A binder for this site on a Bacillota acylphosphatase has to satisfy several kinds of chemistry at once. A loop runs into the start of a helix and exposes backbone groups, while charged, polar and aromatic side chains lie close by. Covering such a surface displaces water, so polar groups need new partners and nonpolar ones need a close fit.

The target sequence is: MKRYEVEVTGRVQGVGFRAFVEQTASQYPVTGTVQNRPEGSVVIQVQGEETEIEQFLAKVGQGNHFAKVEHMEKKEIPKKEKEGRFSTIY

The starting design, a helical minibinder of 87 residues, is: SKQEEIDAEKIEELEQLLDVLAKDIEEKKDNMTKKEWKEYYTMLTFVKTQLNRIRKRSKGKNARKIRKLLRILRKLLKILEKVAKAQ

Backbone model:
């Protein structure tokens, strides 16, 4: 089990991307958060087994009709011991 | 209140996602694959669940907006139902 912080850039704010990420996370055994950054990017923290994280991030990277992911930069960060869900930070 | 402001932002995010889904579904309704159908249905169901959760505590502007979004969502679900019957 690992935790990553992923900075997502592209057309990802104001297009329902955080809700898309949260819905996508519900399909995988992962926990974490998604939050808009002031400079226009979206930061995701995701925790789970490596394979599940990879599948989740691949799906997020596909985007949708309006959200266009141009770059995702992943950094490993310390795990959280008691995180039971994936949620949006508003 | 703080909760009402948080709920309003969440409703706006869900509206943005619903707008994306509506456009996709309208463009693909005559040529939708079974995989795409399931993805749209899953996403619409997610939005419905989230809106209903907020609805339980909503009044005023938030409640009115949720009712409007749920009407749009029902129409999209009917489109998906028609697509399923045609396949």
């Amino acid at each position: 089990m690992k935790r990553y912080e992923v900075e997502v850039t592209g057309r990802v704010q104001g297009v329902g991307f955080r809700a898309f990420v949260e819905q996508t996370a519900s399909q995988y055994p992962v926990t974490g958060t998604v939050q808009n950054r002031p400079e226009g990017s979206v930061v995701i923290q995701v925790q789970g087994e490596e394979t599940e994280i990879e599948q989740f991030l691949a799906k997020v990277g596909q985007g949708n009709h309006f959200a266009k992911v141009e770059h995702m930069e992943k950094k490993e960060i310390p795990k959280k011991e008691k995180e039971g869900r994936f949620s949006t930070i508003y | 209140s703080k909760q009402e402001e948080i709920d309003a932002e969440k409703i706006e995010e869900l509206e943005q996602l619903l707008d994306v889904l509506a456009k996709d579904i309208e463009e693909k309704k005559d040529n939708m694959t079974k995989k795409e159908w399931k993805e749209y249905y899953t996403m619409l169901t997610f939005v419905k669940t989230q809106l209903n959760r907020i609805r339980k505590r909503s009044k005023g502007k938030n409640a009115r907006k949720i009712r409007k979004l749920l009407r749009i969502l029902r129409k999209l679900l009917k489109i998906l139902e028609k697509v399923a019957k045609a396949q």

Binder helix 1 runs across target residues G14 to F20, with the target's Y90 at one end and its H65 and F66 at the other. Helix 2 meets the target's F20, E22, Q23 and K59. Each trial mutates the parent, meaning the best design so far. All structures and effects are computed predictions, with nothing measured in a laboratory.

## Trial 1: E9L

Binder E9, on helix 1, forms a salt bridge with target R18 and rests against target Y90. E9L is predicted to be harmless but brings no gain, so the parent stays. Leucine keeps the Y90 contact and gives up the charge pair, which suggests that this salt bridge contributes little.

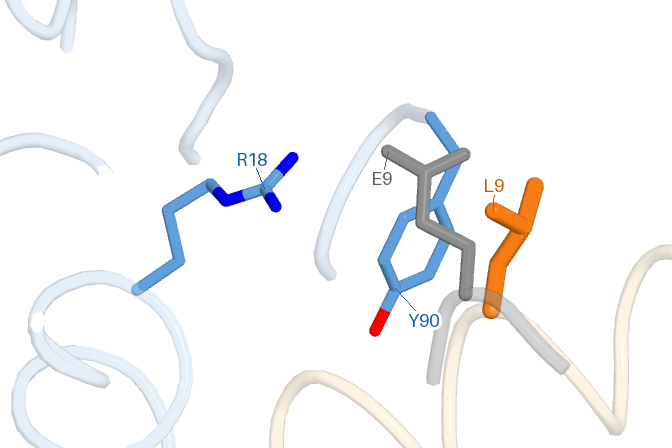
E9L is shown with the old side chain in gray, the new one in orange and target R18 and Y90 in blue. The close-ups each come from a single predicted structure, whose polar contacts are dashed; the text follows the consensus of the predictions, so the two can differ.

## Trial 2: F46W

F46W enlarges a ring on helix 2 that lies against target E22 and Q23. The mutation is predicted to be very helpful, and this design becomes the parent. Tryptophan keeps both contacts and also reaches target A19. Its broader ring probably covers the target helix more fully, including the carbon atoms of its polar side chains.

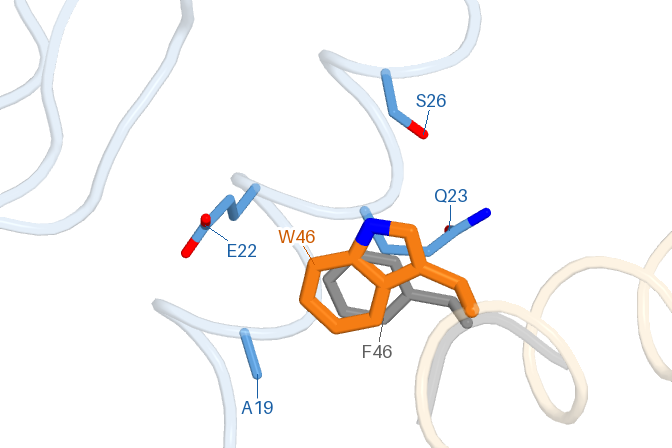
F46W is shown beside target A19, E22, Q23 and S26.

## Trial 3: E9L, T42N and M43W

E9L returns alongside T42N and M43W. In the parent, E9 contacts target R18 and Y90, T42 grazes target Q23 and Q27, and M43 leans on that same Q23. Together the mutations are predicted to be very harmful, and no reliable placement of the binder emerges. Since E9L is tolerated alone, suspicion falls on helix 2, particularly the bulky tryptophan.

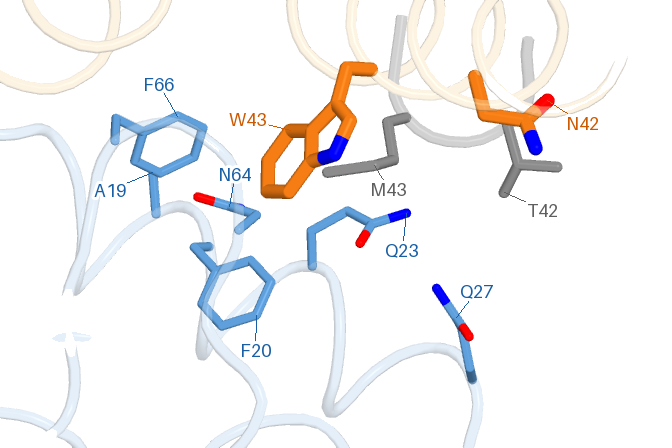
M43W and T42N appear with nearby target residues, including F20, Q23 and Q27.

## Trial 4: E9L, L17H and E27L

Here E9L, beside target R18 and Y90, joins L17H and E27L. Binder L17 sits against target A19 and F20, while E27 only brushes target H65. The set is predicted to be harmful. The new side chains keep these neighbours apart from R18, and binder E13 loses its hydrogen bond to the backbone of target F17. A polar histidine on a nonpolar patch is a plausible cause, though it is not tested alone.

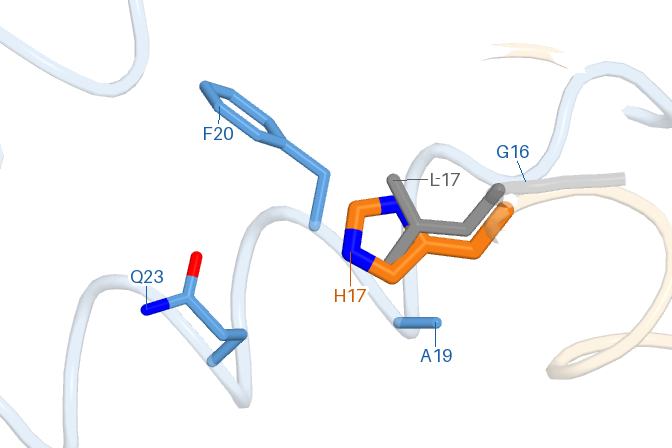
L17H is drawn with target G16, A19, F20 and Q23.

## Trial 5: E13A

E13A removes a carboxylate that hydrogen bonds to the backbone of target F17, R18 and A19, pairs with the charge of R18 and lies against target G16. This is predicted to be very harmful. Alanine makes only glancing contacts. Backbone NH groups in the first turn of a helix lack partners within that helix, and glutamate probably supplies them while also offsetting the arginine.

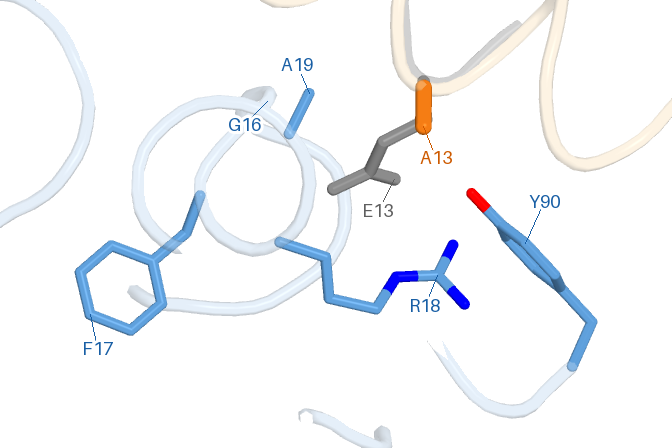
E13A is shown among target G16, F17, R18, A19 and Y90.

## Trial 6: K48R

Binder K48, on helix 2, has no lasting contact with the target. K48R is predicted to be harmless, and the parent is unchanged. Arginine finds no steady partner either, as might be expected when the same charge is kept away from the interface.

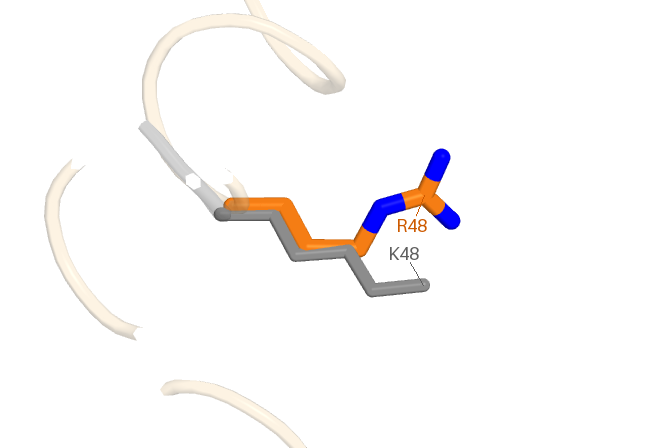
K48R is shown with no target residue near enough to draw.

## Trial 7: M43W

M43W now comes alone, replacing the methionine that touches target Q23. It is predicted to be very harmful, leaving the binder without a well-defined position. A flexible methionine probably fits a space that a rigid double ring cannot. This mutation would be enough to explain trial 3, and it shows that a tryptophan suited to position 46 need not suit a site one turn away.

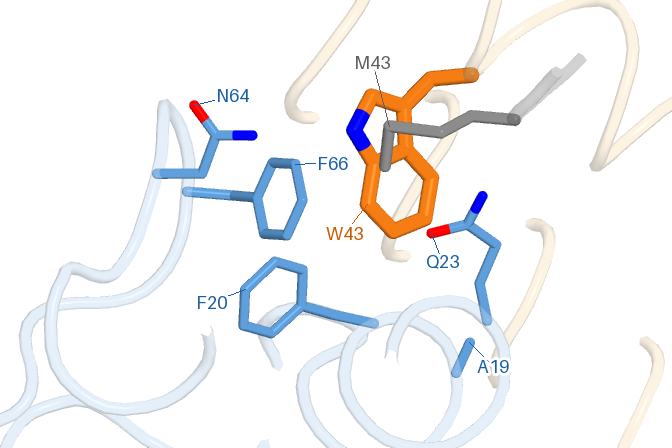
M43W appears with target A19, F20, Q23, N64 and F66.

## Trial 8: Q16H

Binder Q16 lies on target G14 and V15 and hydrogen bonds to the target backbone from G14 to G16. Q16H is predicted to be harmless, with no advantage to carry forward. Histidine lies along the same loop without those hydrogen bonds, so covering the loop may serve about as well as bonding to it.

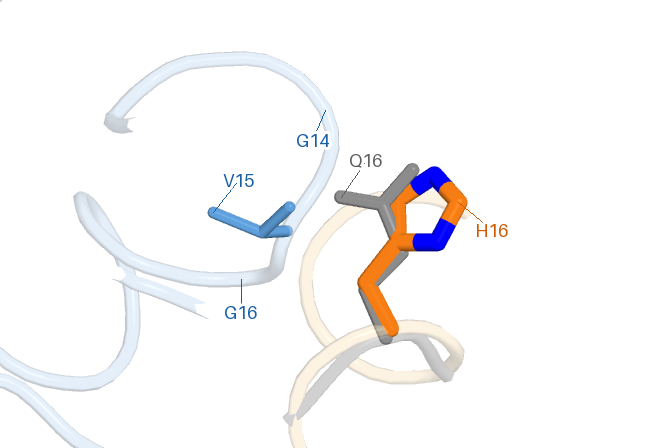
Q16H is drawn beside target G14, V15 and G16.

## Trial 9: L17I, D19E and W46F

L17I alters the contact with target A19 and F20, D19E lengthens a residue that skims target F66, and W46F shrinks the ring on target A19, E22 and Q23. The combination is predicted to be very harmful. It yields no trustworthy complex to inspect. Undoing the gain of trial 2 probably contributes, and isoleucine's branch near the backbone may add to the cost.

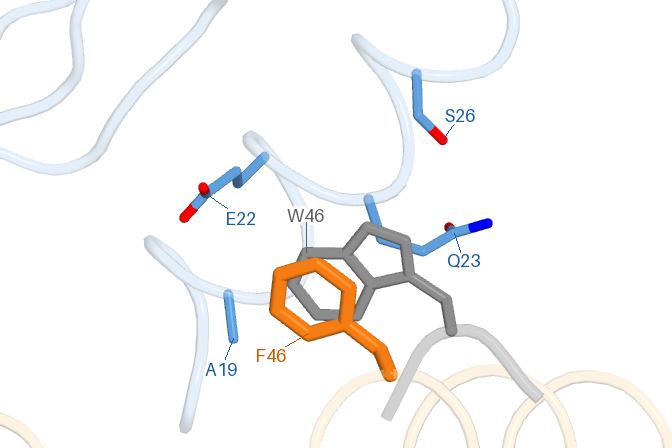
W46F is shown with target A19, E22, Q23 and S26.

## Trial 10: E9A, E13M and L17D

E9A and E13M remove the salt bridges to target R18, along with the carboxylate that meets the target backbone. L17D replaces the leucine on target A19 and F20. This trial is predicted to be very harmful, and the binder's position becomes uncertain. Methionine, like alanine, probably cannot stand in for E13, and aspartate would be costly to bury against nonpolar groups.

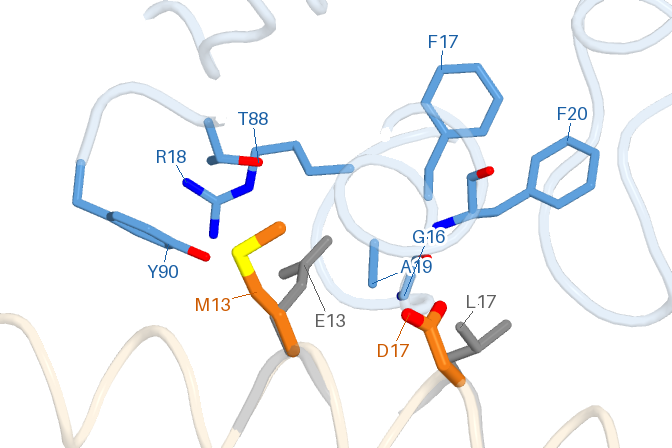
E13M and L17D are overlaid on the parent's pose, near target residues including G16 to F20 and Y90.

## Trial 11: W46R

W46R puts a positive charge where the ring covers target A19, E22 and Q23. The exchange is predicted to be very harmful. Although arginine could in principle pair with E22, no convincing arrangement appears. With tryptophan also preferred to phenylalanine, the position seems to need a broad aromatic face more than an opposite charge.

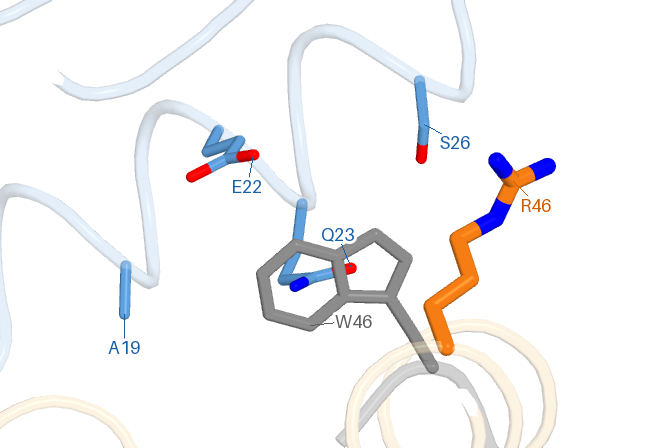
W46R appears beside target A19, E22, Q23 and S26.

## Trial 12: L17V, E39S and M43T

L17V, E39S and M43T all shorten side chains: L17 meets target A19 and F20, E39 forms a salt bridge with target K59, and M43 touches target Q23. Shortening them together is predicted to be very harmful. The complex is too uncertain for contacts to be read. Looser packing and a missing charge pair are both plausible causes, but their shares are unknown.

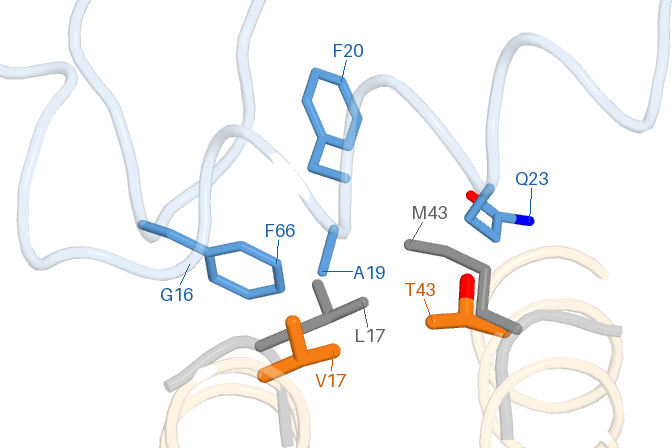
L17V and M43T are drawn with target G16, A19, F20, Q23 and F66.

## Trial 13: D24E, T42N and Q50E

D24E extends a residue that touches and hydrogen bonds to target H65. T42N changes one at the fringe of target Q23 and Q27, and Q50E charges one with no steady partner. Predicted to be very helpful, all three pass into the new parent.

Binder E24 now bonds to the backbone of target H65, while N42 remains peripheral. Its extra reach may give E24 better geometry, but no mutation is isolated. Like charges also approach, binder E50 near target E22 and binder K35 near target K59, so the contacts do not fully explain the gain.

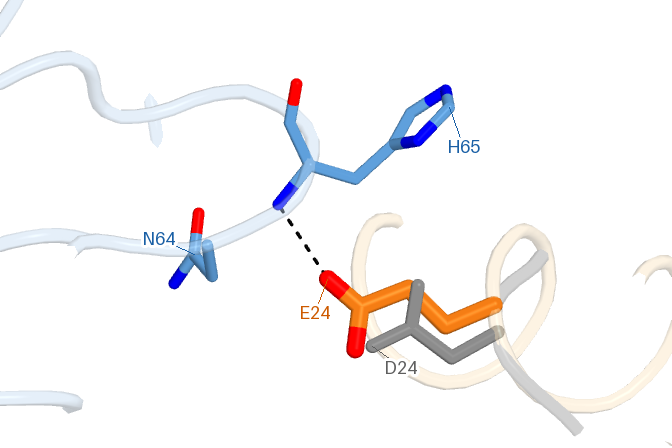
D24E is shown beside target N64 and H65.

## Trial 14: E9I, E24N and W46F

E9I replaces a partner of target R18 and Y90, E24N shortens the residue bonded to target H65, and W46F reduces the ring over target A19, E22 and Q23. The result is predicted to be very harmful, with no dependable fit between the proteins. The smaller ring is again a likely contributor, and asparagine may fall short of the H65 backbone.

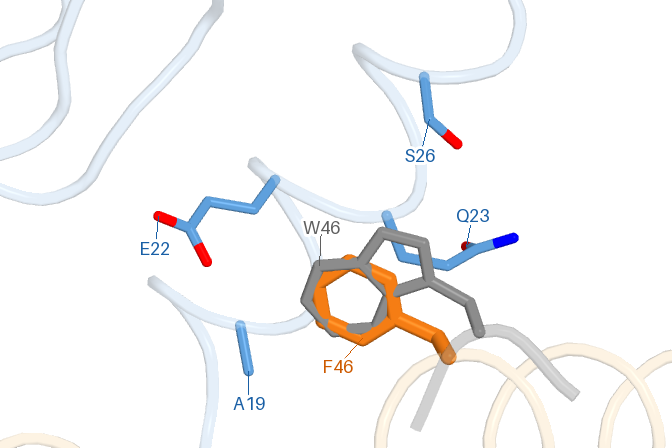
W46F is drawn against target A19, E22, Q23 and S26.

## Trial 15: K10M, E39S and N42I

Binder K10 rests on target Y90, E39 pairs with target K59, and N42 lightly touches target Q23 and Q27. Combining K10M, E39S and N42I is predicted to be very harmful. M10 still meets Y90, but S39 and I42 have no steady contacts and the binder shifts. Binder E13 loses its hydrogen bonds to target F17 and A19. The E39 salt bridge may help hold the binder in register, although the other mutations could also be responsible.

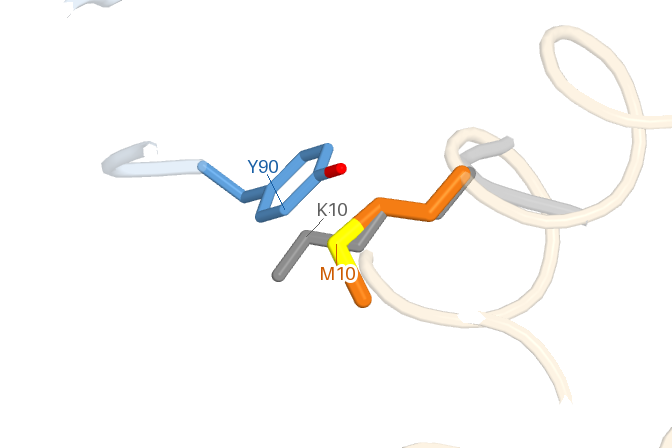
K10M appears beside target Y90, with the parent overlaid on the new pose.

## Trial 16: E9L, N42T and E81K

E9L again changes the neighbour of target R18 and Y90, N42T restores threonine near target Q23 and Q27, and E81K reverses a charge on helix 3, outside the interface. These mutations are predicted to be harmless, and the parent is retained. L9 keeps Y90, T42 grazes Q23, and K81 finds no partner.

The gain in trial 13 therefore probably owes more to D24E or Q50E than to T42N. Binder E13 also loses its bond to target F17, and W46 its contact with target A19, so neither detail seems essential alone.

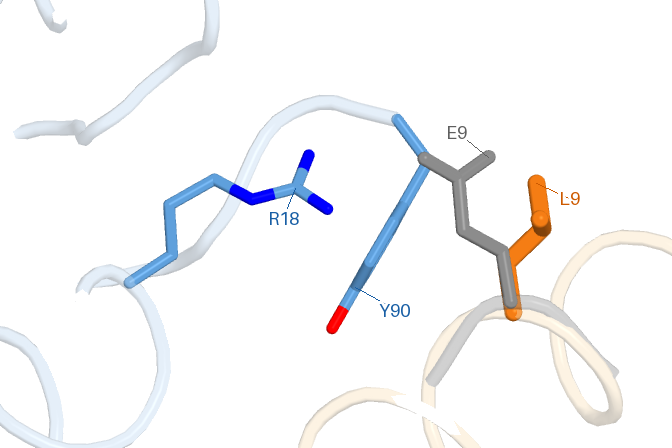
E9L is shown with target R18 and Y90.

## Trial 17: E9A, M43W and W46F

E9A trims the residue beside target R18 and Y90. M43W and W46F in effect move tryptophan from its seat on target A19, E22 and Q23 to the position where methionine touches Q23. The rearrangement is predicted to be very harmful, and the binder has no clear placement. A smaller ring at 46 apparently does not make room for a larger one at 43.

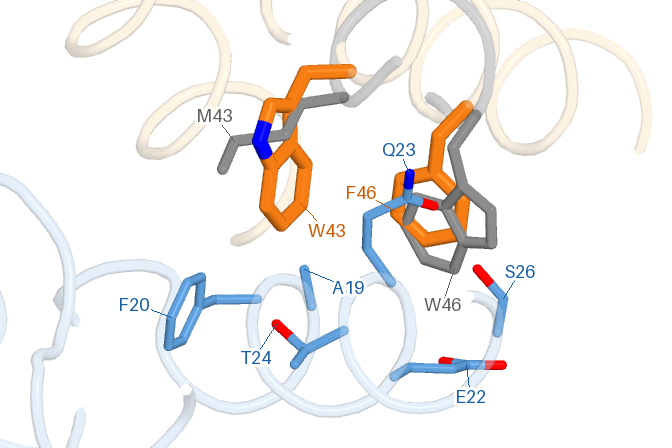
W46F and M43W appear with target residues including A19, F20, E22 and Q23.

## Trial 18: Q16R, L17M and E39H

Q16R changes the residue on the target's G14 to G16 loop, L17M the one on target A19 and F20, and E39H the partner of target K59. As a group they are predicted to be very harmful. No reliable structure shows why. Arginine may crowd the loop or repel target R18, and histidine is probably a poor partner for lysine.

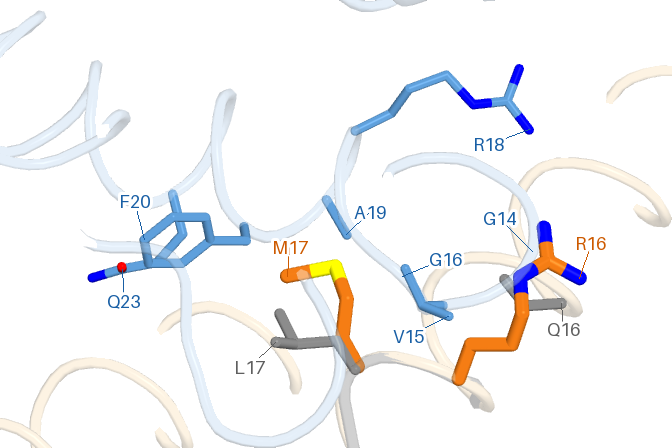
L17M and Q16R are overlaid on the parent's pose, near target residues including G14, V15, R18 and F20.

## What the target asks of a binder

The best design comes from trial 13 and carries D24E, T42N, F46W and Q50E. Its predicted interface is confident and far better than that of the starting design.

Its sequence is: SKQEEIDAEKIEELEQLLDVLAKEIEEKKDNMTKKEWKEYYNMLTWVKTELNRIRKRSKGKNARKIRKLLRILRKLLKILEKVAKAQ

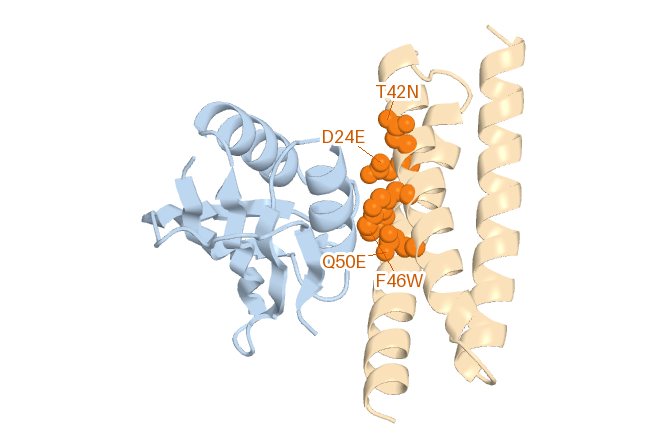
The final complex shows the target in pale blue and the binder in pale orange, with side chains that differ from the start as orange spheres.

The predictions favor a glutamate at binder position 13, facing the first turn of the target helix and its R18, and a tryptophan at 46, spread over target E22 and Q23. They also favor flexible methionine over tryptophan at 43. Single mutations support each of these choices.

Combined mutations point less firmly to leucine at 17 for target A19 and F20, glutamate at 39 for target K59, and glutamate at 24 for the backbone of target H65, whose benefit is not separated from that of E50. Binder positions 9, 16, 42 and 48 tolerate at least some change.

The predictions argue against removing the carboxylate at 13, adding a bulky ring at 43, and placing a smaller ring or an arginine at 46. Polar residues at 17 are probably best avoided too.